# Editing a nanobody against ribonuclease Th1

The target was guanyl-specific ribonuclease Th1.

Target sequence: DTATCGKVFYSASAVSAASNAACNYVRAGSTAGGSTYPHVYNNYEGFRFKGLSKPFYEFPILSSGKTYTGGSPGADRVVINGQCSIAGIITHTGASGNAFVACGGT

Starting nanobody, numbered sequentially: QVQLVESGGGLVQAEGSLRLSCLVSGDISSFLFMGWYRQAPGKQREFVARINYFGIIKYADSVRGRFTISKDNSKKTLYLQMGSLQPEDTAVYYCRLLHEGDYWGQGTQVTVSS

A model of the two together, with the target as the first chain:
């Protein structure tokens, strides 16, 4: 799976790397560096994550291609569930306030 | 709005026991972790114990074997059972919930006299 969030393109390997990092943190019950990521994503926006059950967690995916280890999270997130399945890729880019829209190509 | 309210602190003699409770006003059916932290006078806040959504528990080395964290989802309560208490356990104890946000209680004082 690839994703385009605004003008930022993410390769399948970038998406996979971010989701795997999120999964490791979720299983450990820990966060990256001194951040609050990953954390529960409530899905108030109503995205369809067909076949997947909550809890959902959001974790940054960085335009640099590096795995997030703390610091500024940027606008883009991978969403996984408690079984570490990728639910979606979402972004603040193009959304109002703290809301999300789905990234394209997913 | 999630609110956390700690209770159960107090004065106890060394080698004694206390049970702290943290009542959560919101739904705790999903979360990343819940935990306890403490801050002694003049010191930085330090990790004590946490439990994640799947029941995996971690303790600080200084409390391992003496403290037990648990939760009761039906009562929306996180517990810290503290045994073999020593004067160096004296601190304000804080409950923490990492959900969609990072929530902290106001703290409860534990004082262990020698």
């Amino acid at each position: 799976d690839t994703a385009t969030c605004g003008k930022v393109f993410y390769s399948a390997s970038a998406v996979s790397a971010a989701s795997n990092a999120a999964c490791n943190y979720v299983r450990a019950g820990s966060t990256a560096g001194g951040s609050t990521y990953p954390h529960v994503y409530n899905n108030y926006e109503g995205f369809r994550f067909k076949g997947l059950s909550k809890p959902f967690y959001e974790f940054p995916i960085l335009s640099s291609g590096k795995t997030y280890t703390g610091g500024s999270p940027g606008a883009d997130r991978v969403v996984i569930n408690g079984q570490c399945s990728i639910a979606g890729i979402i972004t603040h880019t193009g959304a109002s306030g703290n809301a999300f829209v789905a990234c394209g190509g997913t | 709005q999630v609110q956390l309210v700690e209770s159960g602190g107090g004065l106890v003699q060394a080698e004694g026991s206390l049970r702290l409770s943290c009542l959560v006003s919101g739904d705790i059916s999903s979360f990343l972790f819940m935990g306890w932290y403490r801050q002694a006078p003049g010191k930085q806040r330090e990790f004590v114990a946490r439990i994640n959504y799947f029941g995996i528990i971690k303790y600080a080395d200084s409390v391992r074997g003496r403290f037990t964290i648990s939760k009761d989802n039906s009562k929306k309560t996180l517990y810290l059972q503290m045994g073999s208490l020593q004067p160096e356990d004296t601190a304000v104890y804080y409950c923490r919930l990492l959900h969609e946000g990072d929530y902290w209680g106001q703290g409860t004082q534990v004082t262990v006299s020698s």

All structures and effects described here came from computational prediction and may not reflect real binding.

## F31Y+N52S

Next to the starting design, F31Y+N52S was predicted to bind better. In CDR1, position 31 kept its backbone hydrogen bond to the target's Y57. In CDR2, N52 had hydrogen-bonded to the backbone of the target's R27, whereas the smaller serine only grazed that helix. The contacts did not explain the gain, and neither edit was tested alone. This mutant became the current lead.

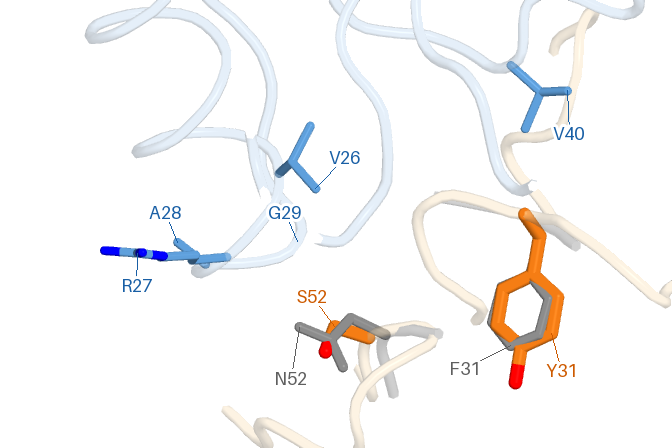
F31Y+N52S near target V26 to G29 and V40, with old side chains gray, new ones orange and target residues blue. Throughout, dashed lines are the polar contacts of just the one model drawn; the discussion ignores those that don't recur across predictions.

## S52W

S52W was expected to weaken binding greatly. Serine had sat close to target R27, A28 and G29, but with tryptophan the model could not place the nanobody reliably. There was probably too little room for a bulky ring system beside the helix end. S52 stayed.

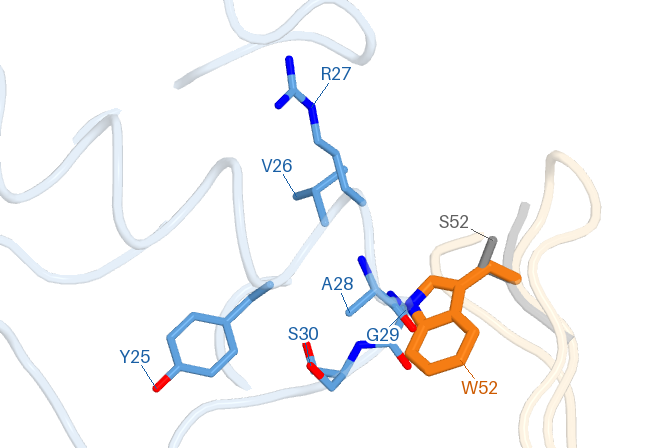
S52W, laid onto the earlier design's pose, with target Y25 to S30.

## S30T+E100V

Against the current lead, S30T+E100V likely tied on binding. The binder's T30 still rested on target P55 but lost serine's contact with V40. In CDR3, valine replaced a charged glutamate, keeping contact with target V40 and adding N42, while the binder's F54 reached target Y57. These shifts brought no evident benefit, and neither edit was kept.

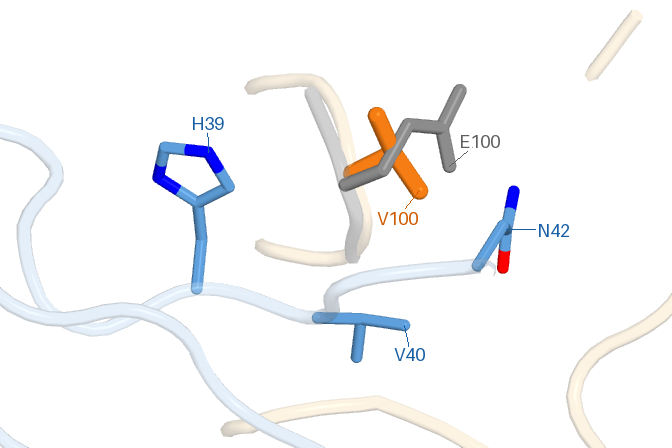
E100V beside target H39, V40 and N42.

## H99Y

The H99Y mutant bound better than the current lead in the prediction. Both residues at this CDR3 position lay against target V40 and made a backbone-to-backbone hydrogen bond with it, although the binder's E100 lost its V40 contact in the mutant. The larger tyrosine ring may have covered the hydrophobic valine more effectively. H99Y was carried forward.

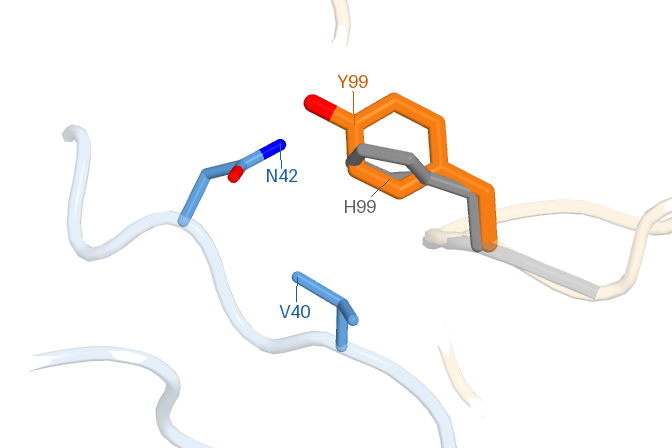
H99Y with target V40 and N42.

## L32I+L98K

L32I+L98K was expected to weaken binding sharply. In CDR1, L32 had nestled among target V26, G29, P38 and Y57. Isoleucine, which branches nearer the backbone, traded V26 for H39, and the binder's Y31 lost its bond to Y57. In CDR3, K98 touched target T36 as leucine had, but added a charge.

New hydrogen bonds from the binder's S30 and S52 did not compensate. Either edit could have been responsible, and both were dropped.

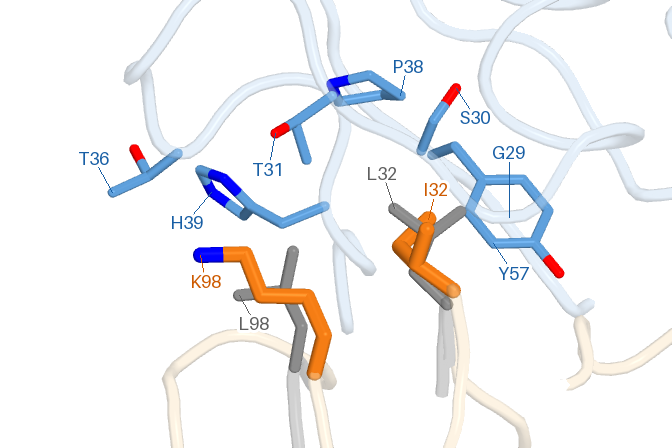
L32I+L98K among target G29, T31, T36, P38, H39 and Y57.

## S30G

Against the current lead, S30G likely made no difference to binding. Removing this CDR1 side chain left only a faint contact with target P55, while the binder's L32 picked up the target's S30. Together with the threonine mutant, this suggested that the serine side chain contributed little. The lead was unchanged.

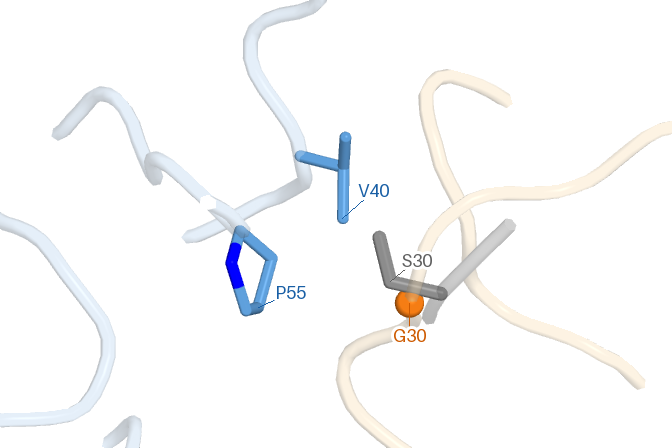
S30G near target V40 and P55.

## Y31I+F54Y

Next to the current lead, Y31I+F54Y was predicted to bind far worse, and no dependable complex emerged. The binder's Y31 had bonded through its backbone to target Y57, and F54 in CDR2 had lain against target P55, Y57 and G82. Losing the ring at 31 or adding a hydroxyl to a largely nonpolar contact at 54 could each have hurt. Neither edit was kept.

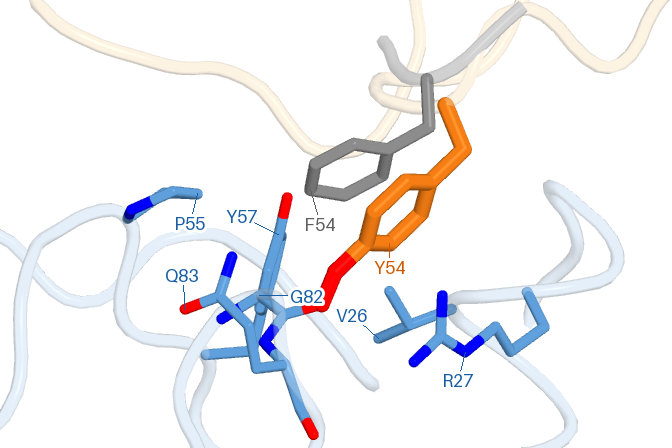
F54Y with target V26, R27, P55, Y57, G82 and Q83.

## Y31H+F33G

Y31H+F33G was expected to weaken binding. H31 preserved the backbone bond to target Y57, but glycine gave up the contact that F33 in CDR1 had made with target G29. The binder's R50 shifted its hydrogen bond from target G29 to A28, and L98 left target T36. Removing the F33 ring may have loosened its surroundings, though histidine could have shared the blame. Both edits were discarded.

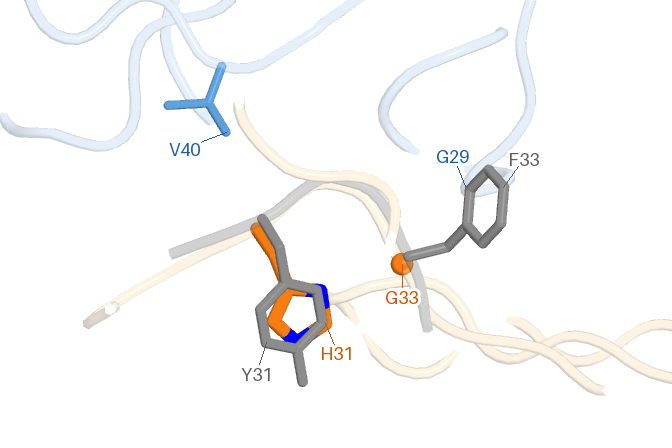
Y31H+F33G near target G29 and V40.

## L32F

Against the current lead, L32F likely lost on binding. Phenylalanine kept leucine's partners and also reached the target's S30 and T31. However, the binder's Y31 lost its bond to target Y57, and F33 and R50 no longer lay against target G29. The ring seemed to gain contacts by displacing its neighbours, so L32 stayed.

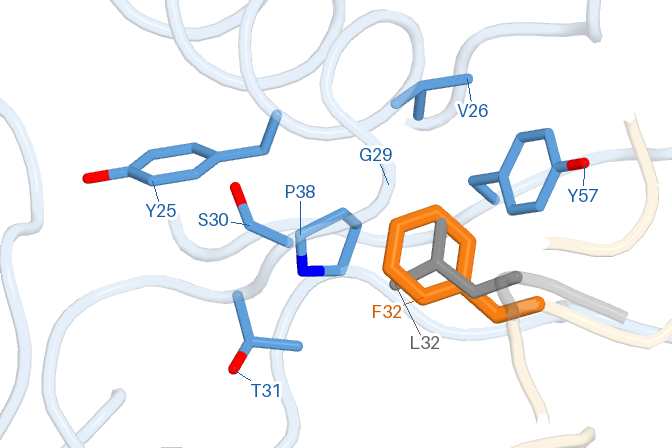
L32F among target Y25, V26, G29, S30, T31, P38 and Y57.

## Y31F+I56T

The Y31F+I56T mutant was modelled as binding better than the current lead. Restoring phenylalanine at 31 left the backbone bond to target Y57 intact. In CDR2, I56 had only brushed the target helix, whereas threonine hydrogen-bonded to the backbone of R27 and sat against A28.

A hydroxyl suits a helix end, where backbone carbonyls often lack partners. That made T56 a plausible source of the gain, although it was not isolated. Both edits were carried forward.

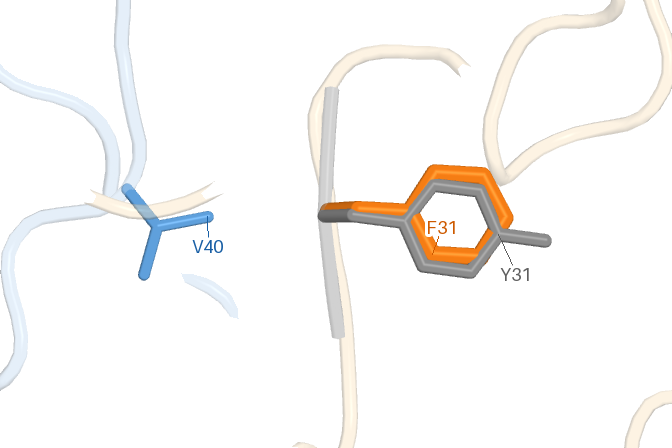
Y31F near target V40.

## Y53I

Y53I was expected to weaken binding. In CDR2, Y53 had rested on target P55, but isoleucine left the proline and only skimmed Y57. The binder's F54 also lost both of those target residues, and R50 eased away from G29. Aromatic rings stack well on proline, so Y53 may have steadied this whole loop. It was retained.

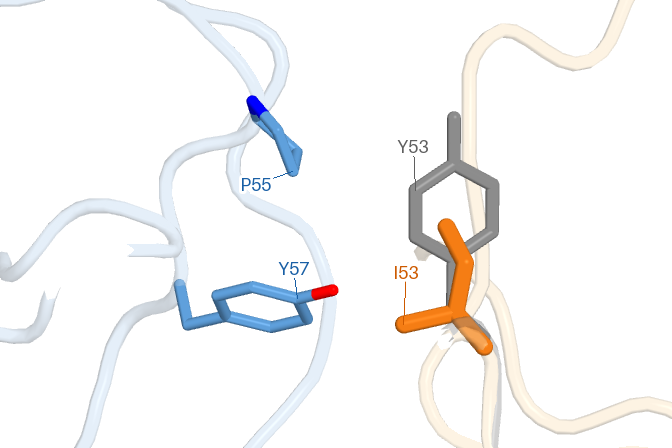
Y53I with target P55 and Y57.

## F31V

Against the current lead, F31V likely lost heavily on binding. Valine failed to keep the backbone bond to target Y57, which the binder's S30 made instead, and F54 moved from target P55 and Y57 toward R27.

Phenylalanine, tyrosine and histidine had all supported the bond from position 31, suggesting that a ring helped shape CDR1. This also made isoleucine a suspect in Y31I+F54Y. F31 stayed.

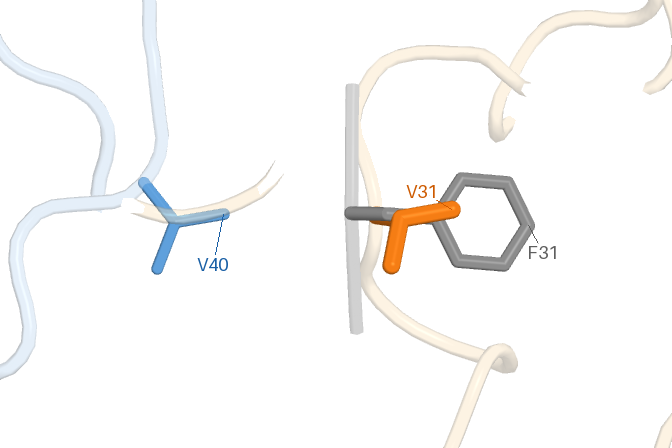
F31V near target V40.

## T56Y+Y99V

Next to the current lead, T56Y+Y99V was predicted to bind far worse. Y56 still touched target A28 but lost threonine's bond to R27. In the current lead, Y99 also hydrogen-bonded to target N42. Valine lost this bond and the side-chain contact with V40, keeping only the backbone pairing.

The binder's E100 took over bonding to N42, but F54 and L98 shed contacts. The damage could not be divided between the edits, and both were dropped.

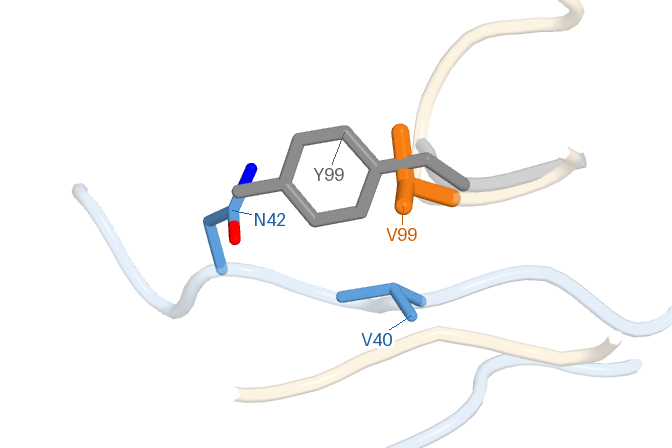
Y99V with target V40 and N42.

## T56V+Y99H

T56V+Y99H was expected to weaken binding. Valine resembles threonine in shape but lacks its hydroxyl, and V56 made no bond to target R27. H99 held on to target V40 without bonding to N42, and the binder's F54 again lost target P55 and Y57.

Histidine had already fared worse than tyrosine at 99, so this result did not prove the value of the T56 hydroxyl. The lead stood.

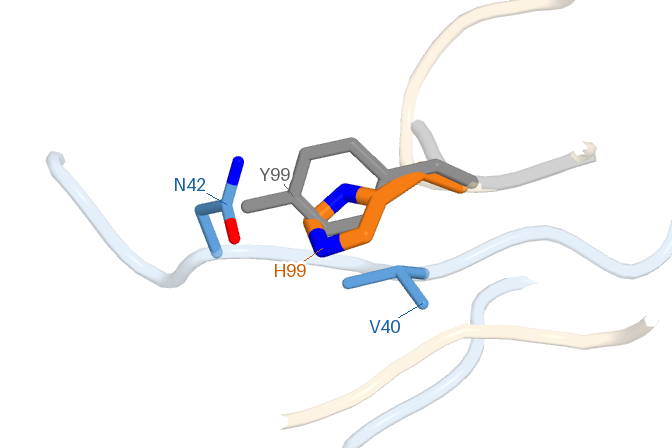
Y99H beside target V40 and N42.

## L32P

Against the current lead, L32P likely lost by a wide margin on binding. Leucine's contacts with target V26, G29, P38 and Y57 gave way to a complex too uncertain to interpret. Proline is shorter and constrains the backbone, so it may have both underfilled the site and distorted CDR1. L32 was kept.

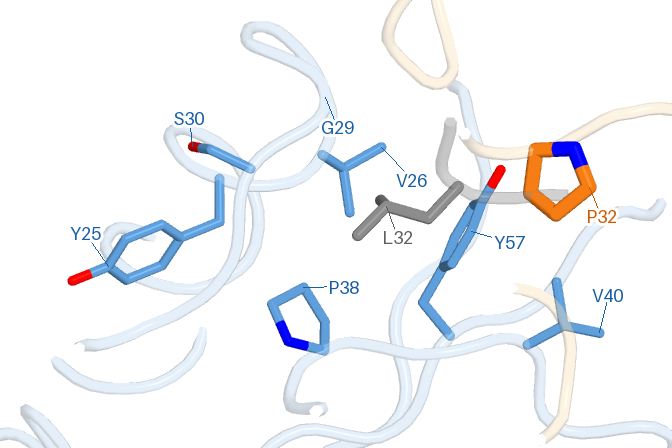
L32P, laid onto the earlier design's pose, with target V26, G29, P38, V40 and Y57.

## S52N+L98I

In the prediction, S52N+L98I bound worse than the current lead. Unlike serine, N52 hydrogen-bonded to the backbone of target V26 and R27, but the binder's T56 lost its own bond to R27, perhaps through competition. I98 gave up leucine's firm contact with target T36 and only grazed that loop. Either change could have outweighed the new bonds, and neither was adopted.

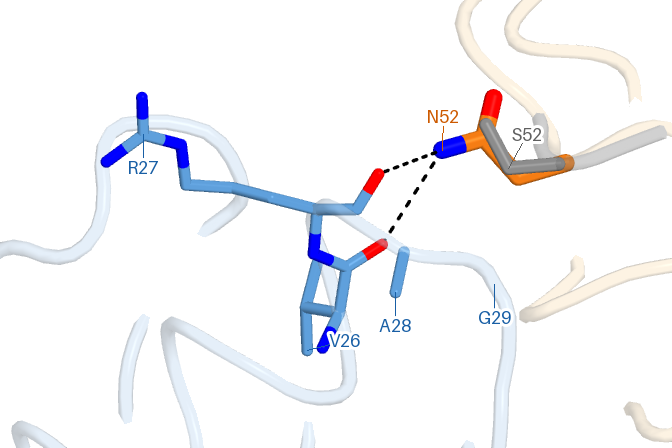
S52N beside target V26, R27, A28 and G29.

## The final design

The best design overall carried N52S+I56T+H99Y, with position 31 back at its original phenylalanine. It was predicted to bind far better than the starting nanobody, with a confidently modelled interface.

Final sequence: QVQLVESGGGLVQAEGSLRLSCLVSGDISSFLFMGWYRQAPGKQREFVARISYFGTIKYADSVRGRFTISKDNSKKTLYLQMGSLQPEDTAVYYCRLLYEGDYWGQGTQVTVSS

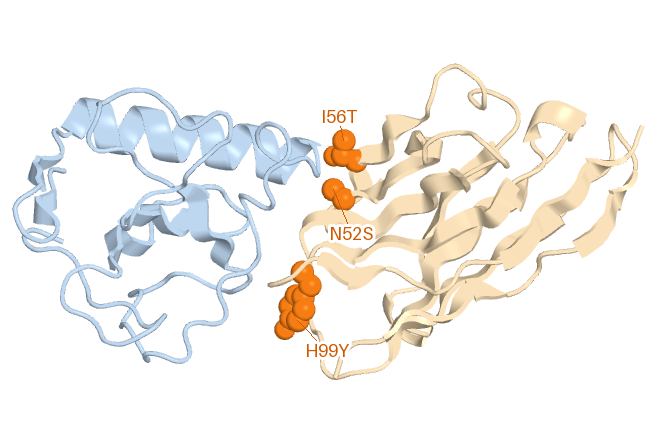
The final complex, with the target pale blue, the binder pale orange and the side chains that differ from the start as orange spheres.

## What the predictions favored

In CDR1, the predictions favored leucine at 32, fitted among target V26, G29, P38 and Y57, and phenylalanine or tyrosine at 31, whose backbone bonded to Y57. F33 covered target G29, while position 30 tolerated small alternatives.

In CDR2, they favored the aromatic Y53 and F54 over the target's P55 and Y57 region. At the helix end, the preferred combination was a small serine at 52 and a hydrogen-bonding threonine at 56, with the unedited R50 bonding to the backbone of target G29.

In CDR3, they favored tyrosine at 99, which paired backbones with target V40, lay against it and could reach N42. L98 and the unedited D102 met target T36.

The clearest edits to avoid were tryptophan at 52, valine at 31, proline or phenylalanine at 32, and isoleucine at 53. Evidence against other edits came from pairs and was less specific. Added contacts did not ensure better predicted binding, particularly when neighbouring residues lost theirs.